# Shaping a nanobody against a GYD family protein

The target is a GYD family protein from Chloroflexota.

Target sequence: MTTFVLLTRVSPEKVKQVKNLAEMDQAFERKLQEECPGVQRVASYALLGAYDFLHIFEAPDALSAAKVALLASEFGPGSTQTLTAIPFADFARIIEEIS

Starting nanobody, numbered sequentially and not by an antibody scheme: QLQLQESGPGLVKPSETLSLTCTVSGGSVSEALKAWSWIRQPPGKGLEWIGHITYQGFTNYNPSLKNRVTISVDTSKNQFSLKLSSVTAADTAVYYCARYDFLRHEIDSRGQGTLVTVSS

This is the structural model for those sequences.
Amino acid sequence: MTTFVLLTRVSPEKVKQVKNLAEMDQAFERKLQEECPGVQRVASYALLGAYDFLHIFEAPDALSAAKVALLASEFGPGSTQTLTAIPFADFARIIEEIS
Amino acid sequence: QLQLQESGPGLVKPSETLSLTCTVSGGSVSEALKAWSWIRQPPGKGLEWIGHITYQGFTNYNPSLKNRVTISVDTSKNQFSLKLSSVTAADTAVYYCARYDFLRHEIDSRGQGTLVTVSS
């Protein structure tokens, strides 16, 4: 299992009213449970800045993470970016290995 | 310090619903990047993961149990709960509530456990 971060930016063309975002997220969750059974949602946050939402999830591979991003695009985002995330404690062990 | 305490009936009749509550003290169920988990150990067997919930309501269940399991969280009471329906003698086990850390990929706190016996 690998940690991924999905950053989304809502599309004005797809989301006319902010009150619909909760309904769109519920539809997204249902779709994930139907189509991506190996994916585990960890947390979601609204963002202040260049992106509007952040979703943290675990998935078995990059193809599964790509599927999550494609499905998310149906439910409000005009653009998405997917990041692979490494826990800082694991990254710090790499630093110790090269010191 | 964080403490987890299981509570609920120790005896459940076959076909009924097993219901347990975990009370969290010294910390909050609303903590980010944690999963509030249920595990069990049947007599003479290893630990079996049942499932977990995050404070935002994201659930994941053991596929072998998923049609019988409901895990919920009550942030106002700082508690989370397990319901396991249609129990049989195979569900007799010591049940533990636990906190899973997504960053370390490990359980970092666990309750003392409570024995639940399924018997007529």
């Amino acid at each position: 299992m690998t940690t991924f971060v999905l950053l989304t930016r809502v599309s004005p063309e797809k989301v006319k009213q902010v009150k619909n975002l909760a309904e769109m997220d519920q539809a997204f969750e249902r779709k994930l449970q139907e189509e991506c059974p190996g994916v585990q949602r960890v947390a979601s946050y609204a963002l202040l800045g260049a992106y509007d939402f952040l979703h943290i999830f675990e998935a078995p591979d990059a193809l599964s993470a790509a599927k999550v991003a494609l499905l998310a695009s149906e439910f409000g985002p005009g653009s998405t970016q997917t990041l692979t995330a490494i826990p800082f404690a694991d990254f710090a062990r790499i630093i110790e290995e090269i010191s | 310090q964080l403490q987890l305490q299981e509570s609920g009936p120790g005896l459940v009749k076959p076909s009924e619903t097993l219901s347990l509550t975990c009370t969290v003290s010294g910390g909050s169920v609303s903590e980010a990047l944690k999963a509030w988990s249920w595990i069990r150990q049947p007599p003479g067997k290893g630990l079996e993961w049942i499932g977990h919930i995050t404070y935002q309501g994201f659930t994941n269940y053991n596929p072998s149990l998923k049609n019988r399991v409901t895990i919920s969280v009550d942030t106002s009471k700082n508690q989370f709960s397990l319901k396991l329906s249609s129990v049989t003698a195979a569900d007799t086990a010591v049940y533990y509530c636990a906190r899973y850390d997504f960053l370390r990929h490990e359980i970092d706190s666990r309750g003392q456990g409570t024995l639940v016996t399924v018997s007529s």

Every structure and outcome here comes from comparing computer-predicted complexes, not from measurement.

## The CDR2 and CDR3 loops

What does F58Y do in the binder's CDR2?

Prediction: Affinity is higher, and this design becomes the template, the base for further changes. Phe58 lies against target Arg41, Val42, Ala43 and Ser44, a stretch of strand. Tyr58 keeps all but Val42 and adds hydrogen bonds to Arg41 and Ser44, so its hydroxyl probably suits these polar neighbours. Nearby, the backbone of binder Thr59 gains a hydrogen bond to target Gln33, and binder Asn60 gains one to the backbone of target Val39.

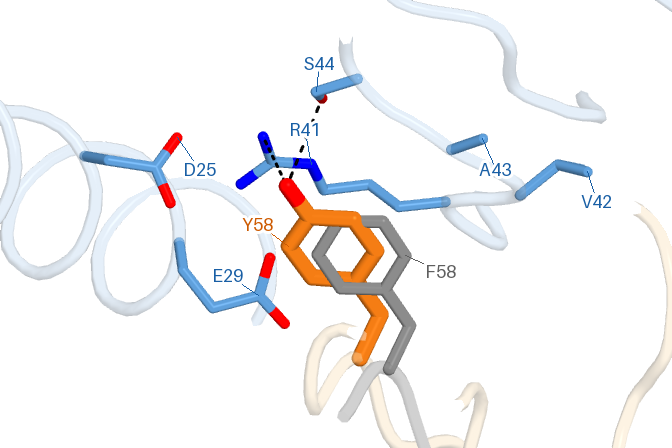
F58Y, with the old side chain in gray, the new one in orange, and target residues including Arg41 and Ser44 in blue. Only one of the repeated predictions is pictured each time, with dashes for its possible hydrogen bonds; the text follows the consensus of the predictions, so the two can differ.

How does a different polar ring fare in Y58H?

Prediction: The design ranks lower, so Tyr58 stays. Histidine can form hydrogen bonds, but it may be too short to cover the target strand and reach Arg41 and Ser44 as tyrosine does. The complex cannot be modelled reliably, so its contacts are unknown.

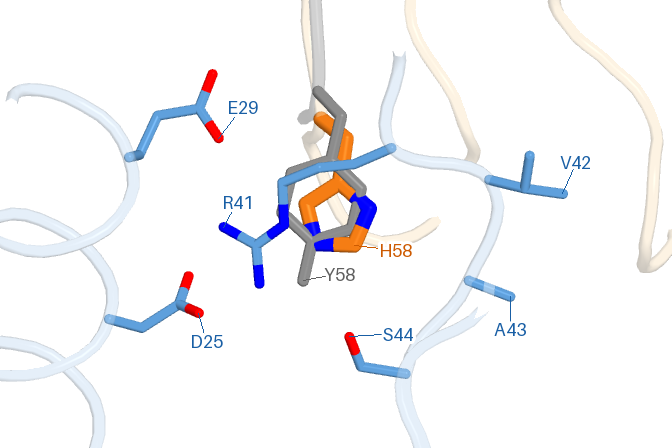
Y58H beside target Arg41, Val42, Ala43 and Ser44.

What follows when F102N trades a CDR3 ring for a small amide?

Prediction: Affinity is about the same, and the template keeps Phe102. The ring rests on target Val42 and Glu58. Asn102 still touches Val42, hydrogen-bonds to Glu58, and bonds through its backbone to target Thr3. Binder Thr54 and Tyr55 also gain hydrogen bonds while Asn60 loses its own, and the exchanges appear to balance.

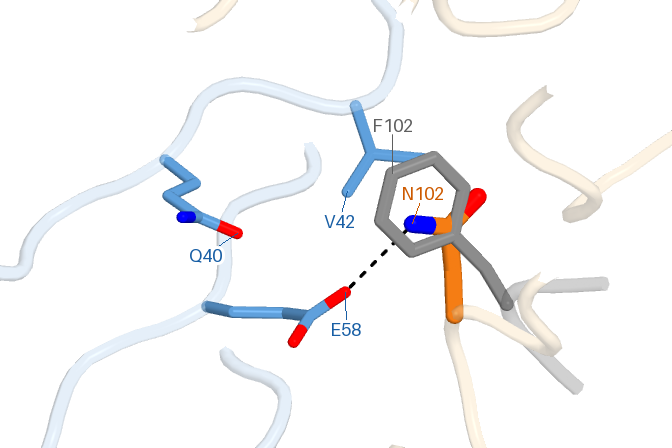
F102N with target Gln40, Val42 and Glu58.

Further along CDR3, what is the effect of H105Y?

Prediction: The ranking holds steady, and His105 stays. Histidine hydrogen-bonds to target Glu58, whereas tyrosine leans on that residue and bonds to the side chain and backbone of target Thr3. One polar partner seems to stand in for another.

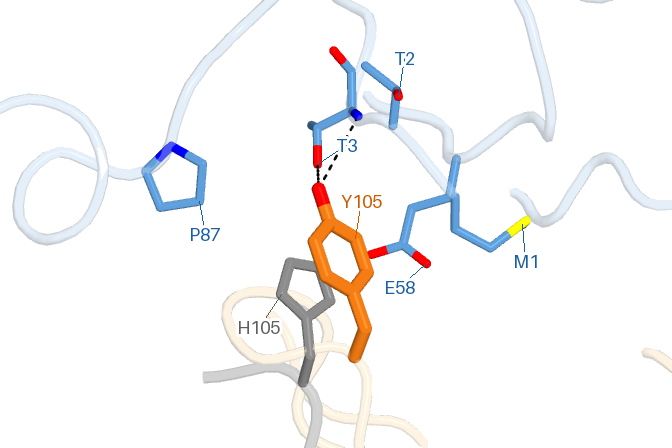
H105Y near target Thr3, Glu58 and Pro87.

What happens when Y58L puts an aliphatic side chain on the target strand?

Prediction: Affinity is far lower, and the change is dropped. No dependable binding arrangement emerges. Leucine has neither the flat ring nor the hydroxyl that Tyr58 presents to target Arg41 and Ser44, which suggests that hydrophobicity alone is not enough here.

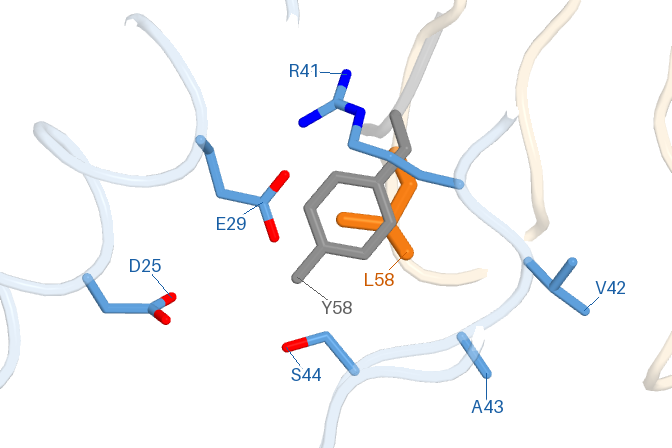
Y58L against the target stretch from Arg41 to Ser44.

## Around target Gln33, Arg41 and Glu58

Does N60Y, which adds a ring to CDR2, alter the ranking?

Prediction: It ranks about level with the template, which keeps Asn60. Both side chains touch target Gln40, and the hydrogen bond to the target backbone moves from Val39 to Arg41. Binder Tyr58 also meets target Glu29, but the extra bulk brings no evident benefit.

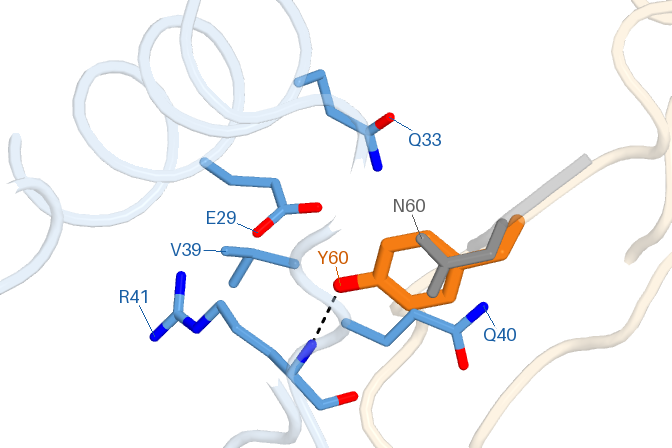
N60Y with target Val39, Gln40 and Arg41.

One residue earlier, what does T59H do?

Prediction: This design ranks higher, and His59 joins the template. Threonine and histidine both hydrogen-bond to Gln33, in a target helix, through the binder's backbone. Since that bond is unchanged, the contacts do not explain the gain.

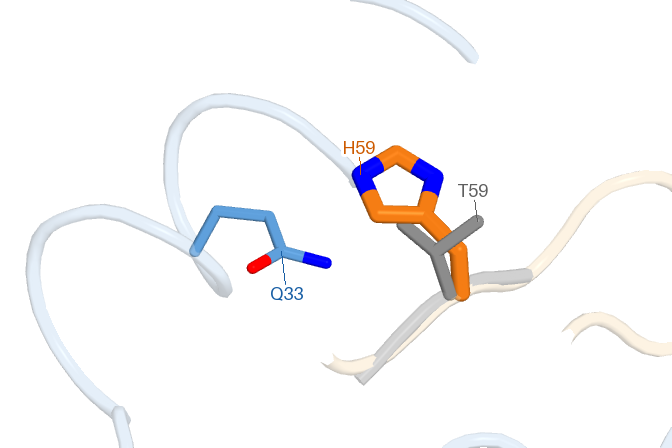
T59H next to target Gln33.

How do Y58D and L103I fare together?

Prediction: Affinity is far lower, and neither change is kept. In the template, Tyr58 hydrogen-bonds to target Asp25 as well as Arg41 and Ser44, while binder Leu103 only grazes target Pro87. The new design cannot be placed with confidence. Aspartate removes the ring and could bring a negative charge near Asp25, making it the likelier cause, although the two changes are not separated.

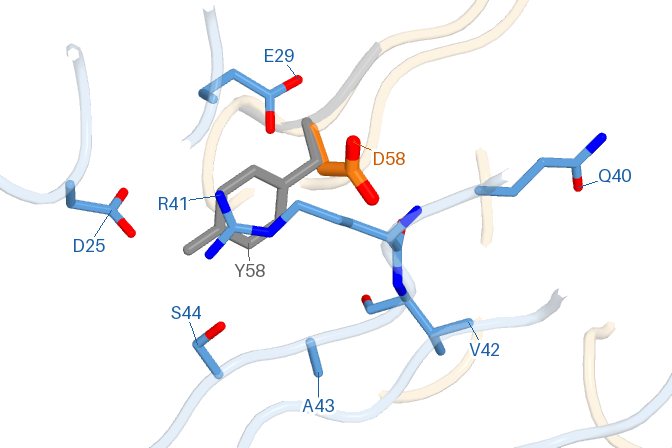
Y58D laid onto the template's pose, near target Asp25, Arg41 and Ser44.

What does the larger ring system of H105W bring to CDR3?

Prediction: The design ranks lower, so His105 remains. Tryptophan preserves the hydrogen bond to target Glu58 and also presses against that residue, while binder Tyr58 picks up target Glu29. These contacts give no reason for the drop, a reminder that touching more of the target need not improve a design.

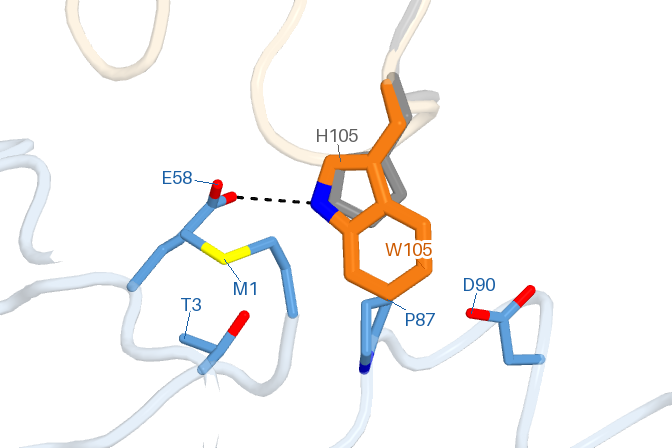
H105W among target Thr3, Glu58, Pro87 and Asp90.

## CDR1 and its neighbouring loops

What comes of pairing L33F in CDR1 with L103E in CDR3?

Prediction: Affinity is higher, and both changes enter the template. Leu33 scarcely reaches target Val42 and Ile56, whereas Phe33 settles against both. Glu103, like the leucine before it, only brushes target Pro87. Fuller coverage of the hydrophobic patch is a plausible explanation, but the gain belongs to the pair.

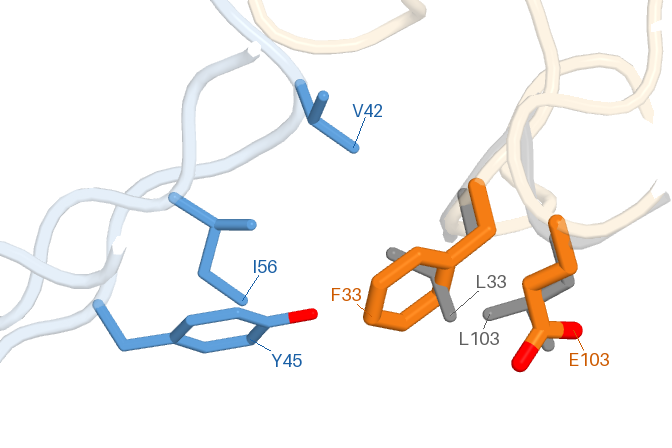
L33F and L103E, with target Val42, Tyr45 and Ile56.

What if F33L and H59T restore two starting residues?

Prediction: The result ranks lower, and the template retains Phe33 and His59. Leu33 loses target Ile56 and makes only glancing contact with Val42. Thr59 keeps the backbone bond to target Gln33, and binder His105 regains a hydrogen bond to target Glu58 that the template lacks. Looser hydrophobic packing may contribute, but this design also undoes the earlier favorable change at position 59.

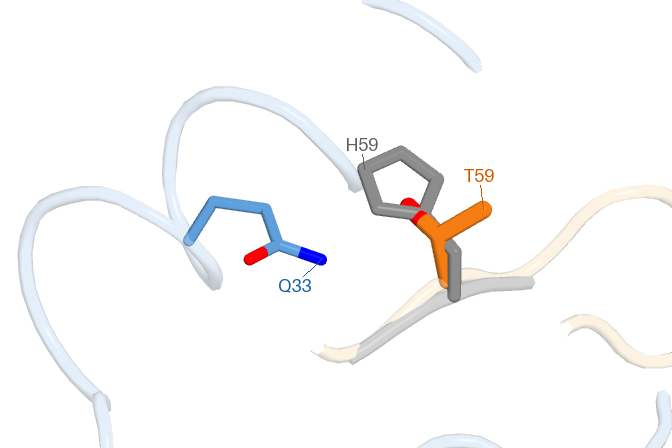
H59T beside target Gln33.

Does removing a CDR3 charge with D101N matter?

Prediction: Affinity is essentially unchanged, and Asp101 stays. Neither aspartate nor asparagine makes lasting contact with the target, which fits the lack of effect.

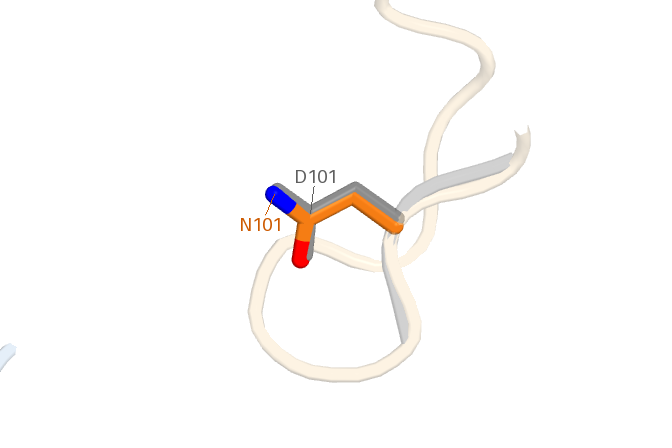
D101N, with no target residue close enough to be drawn.

## CDR2 along the target's strand and helix

How does the binder respond to H52S combined with Y58D?

Prediction: It ranks far lower, and both changes are discarded. In the template, His52 touches target Gln40 and Tyr58 engages target Arg41, Ala43 and Ser44. With both rings gone, no reliable complex is predicted. Both designs containing Asp58 fall steeply, which points toward that residue, though each carries a second change.

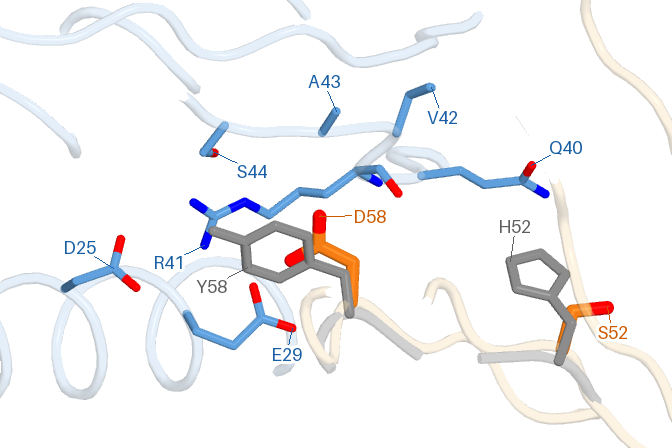
Y58D and H52S laid onto the template's pose, with target Gln40, Arg41 and Ser44.

What about Y58F together with R104K?

Prediction: The pair ranks about the same as the template and is not adopted. Phe58 covers the target strand from Arg41 to Ser44 but gives up tyrosine's hydrogen bonds. At binder position 104, neither arginine nor lysine holds a steady contact. The ring may supply much of what position 58 needs, though an offsetting effect of Lys104 cannot be excluded.

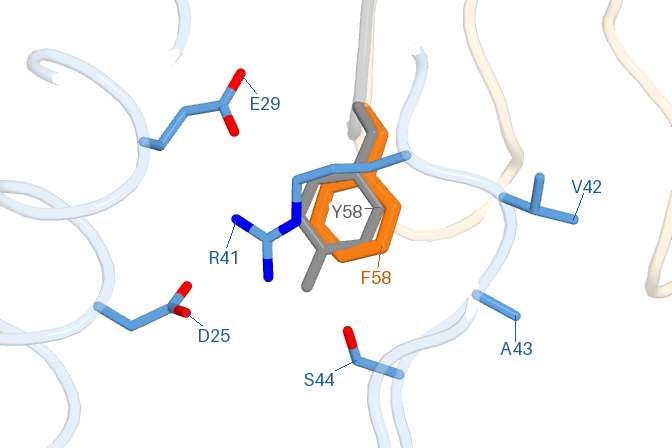
Y58F over target Arg41, Val42, Ala43 and Ser44.

What does H59Y do beside the target helix?

Prediction: Affinity is higher, and Tyr59 goes into the template. It keeps histidine's backbone hydrogen bond to target Gln33 and now also packs against that residue, probably because the larger ring offers more surface. Elsewhere, binder Tyr58 gains packing with target Asp25, and binder His105 recovers its bond to target Glu58.

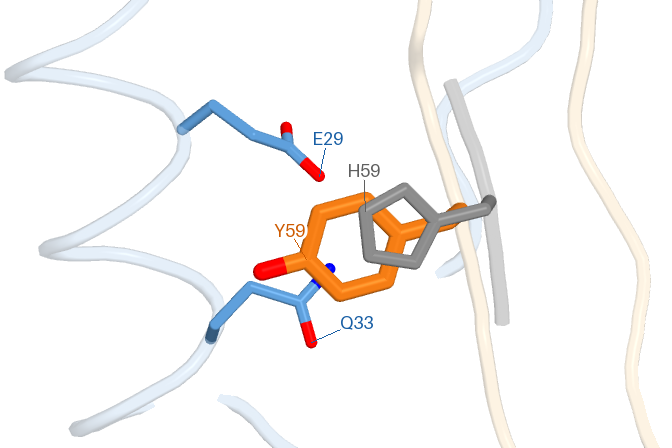
H59Y with target Glu29 and Gln33.

With Tyr59 next door, how does Y58F fare alone?

Prediction: This design ranks lower, so Tyr58 is retained. Phenylalanine adds contact with target Val42 but loses the hydrogen bonds to target Asp25, Arg41 and Ser44, along with the packing on Asp25. In the level result with R104K, the template's Tyr58 has no Asp25 contact to lose, so the hydroxyl's worth may depend on its surroundings.

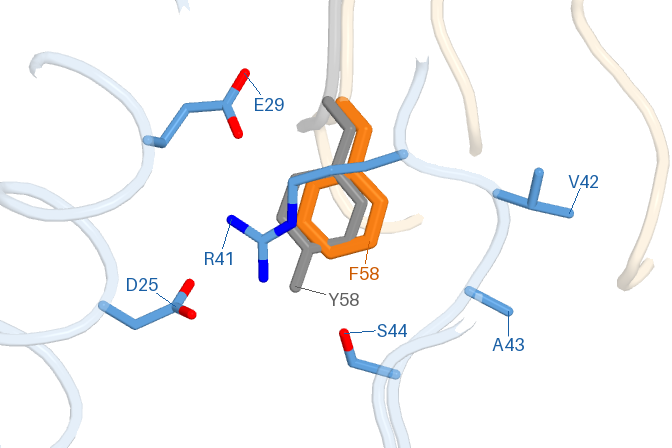
Y58F near target Asp25, Arg41 and Ser44.

## The whole interface

The best design carries L33F, F58Y, T59Y and L103E relative to the start. Its predicted affinity is far higher than the starting nanobody's, and its interface is modelled with moderate confidence.

Final sequence: QLQLQESGPGLVKPSETLSLTCTVSGGSVSEAFKAWSWIRQPPGKGLEWIGHITYQGYYNYNPSLKNRVTISVDTSKNQFSLKLSSVTAADTAVYYCARYDFERHEIDSRGQGTLVTVSS

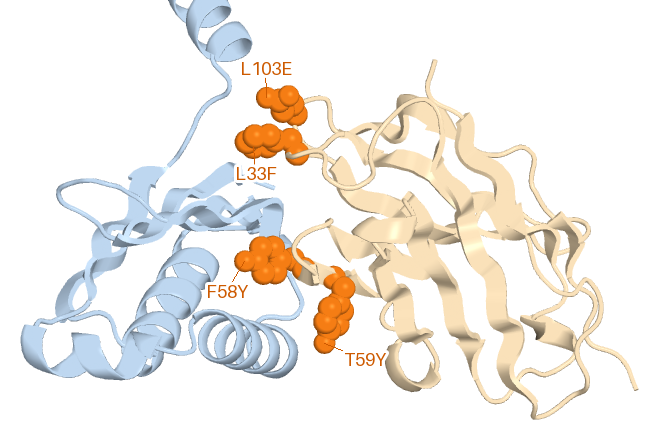
The final complex, with the target in pale blue, the binder in pale orange, and side chains that differ from the start as orange spheres.

The predictions favor a binder that lays CDR2 along the target from Val39 to Ser44. Binder position 58 is central and does best as tyrosine, which covers the strand and hydrogen-bonds to target Asp25, Arg41 and Ser44. Phenylalanine there ranks level at best, histidine lower, and leucine or the aspartate-containing pairs far lower, so avoid shortening this side chain or losing its ring.

Tyrosine is also favored at binder position 59, against target Gln33. On either side, binder Gln56 and Asn60 hydrogen-bond to the target backbone at Ser44 and Val39, although Gln56 is never varied and position 60 also accepts tyrosine. In CDR1, a large hydrophobic residue such as Phe33 appears to suit target Val42 and Ile56, though its gain is seen only together with Glu103.

CDR3 looks more tolerant. Binder Phe102 rests on target Val42 and can give way to asparagine, while binder His105 bonds to target Glu58 and can give way to tyrosine. Neither swap raises predicted affinity, and tryptophan at position 105 is best avoided.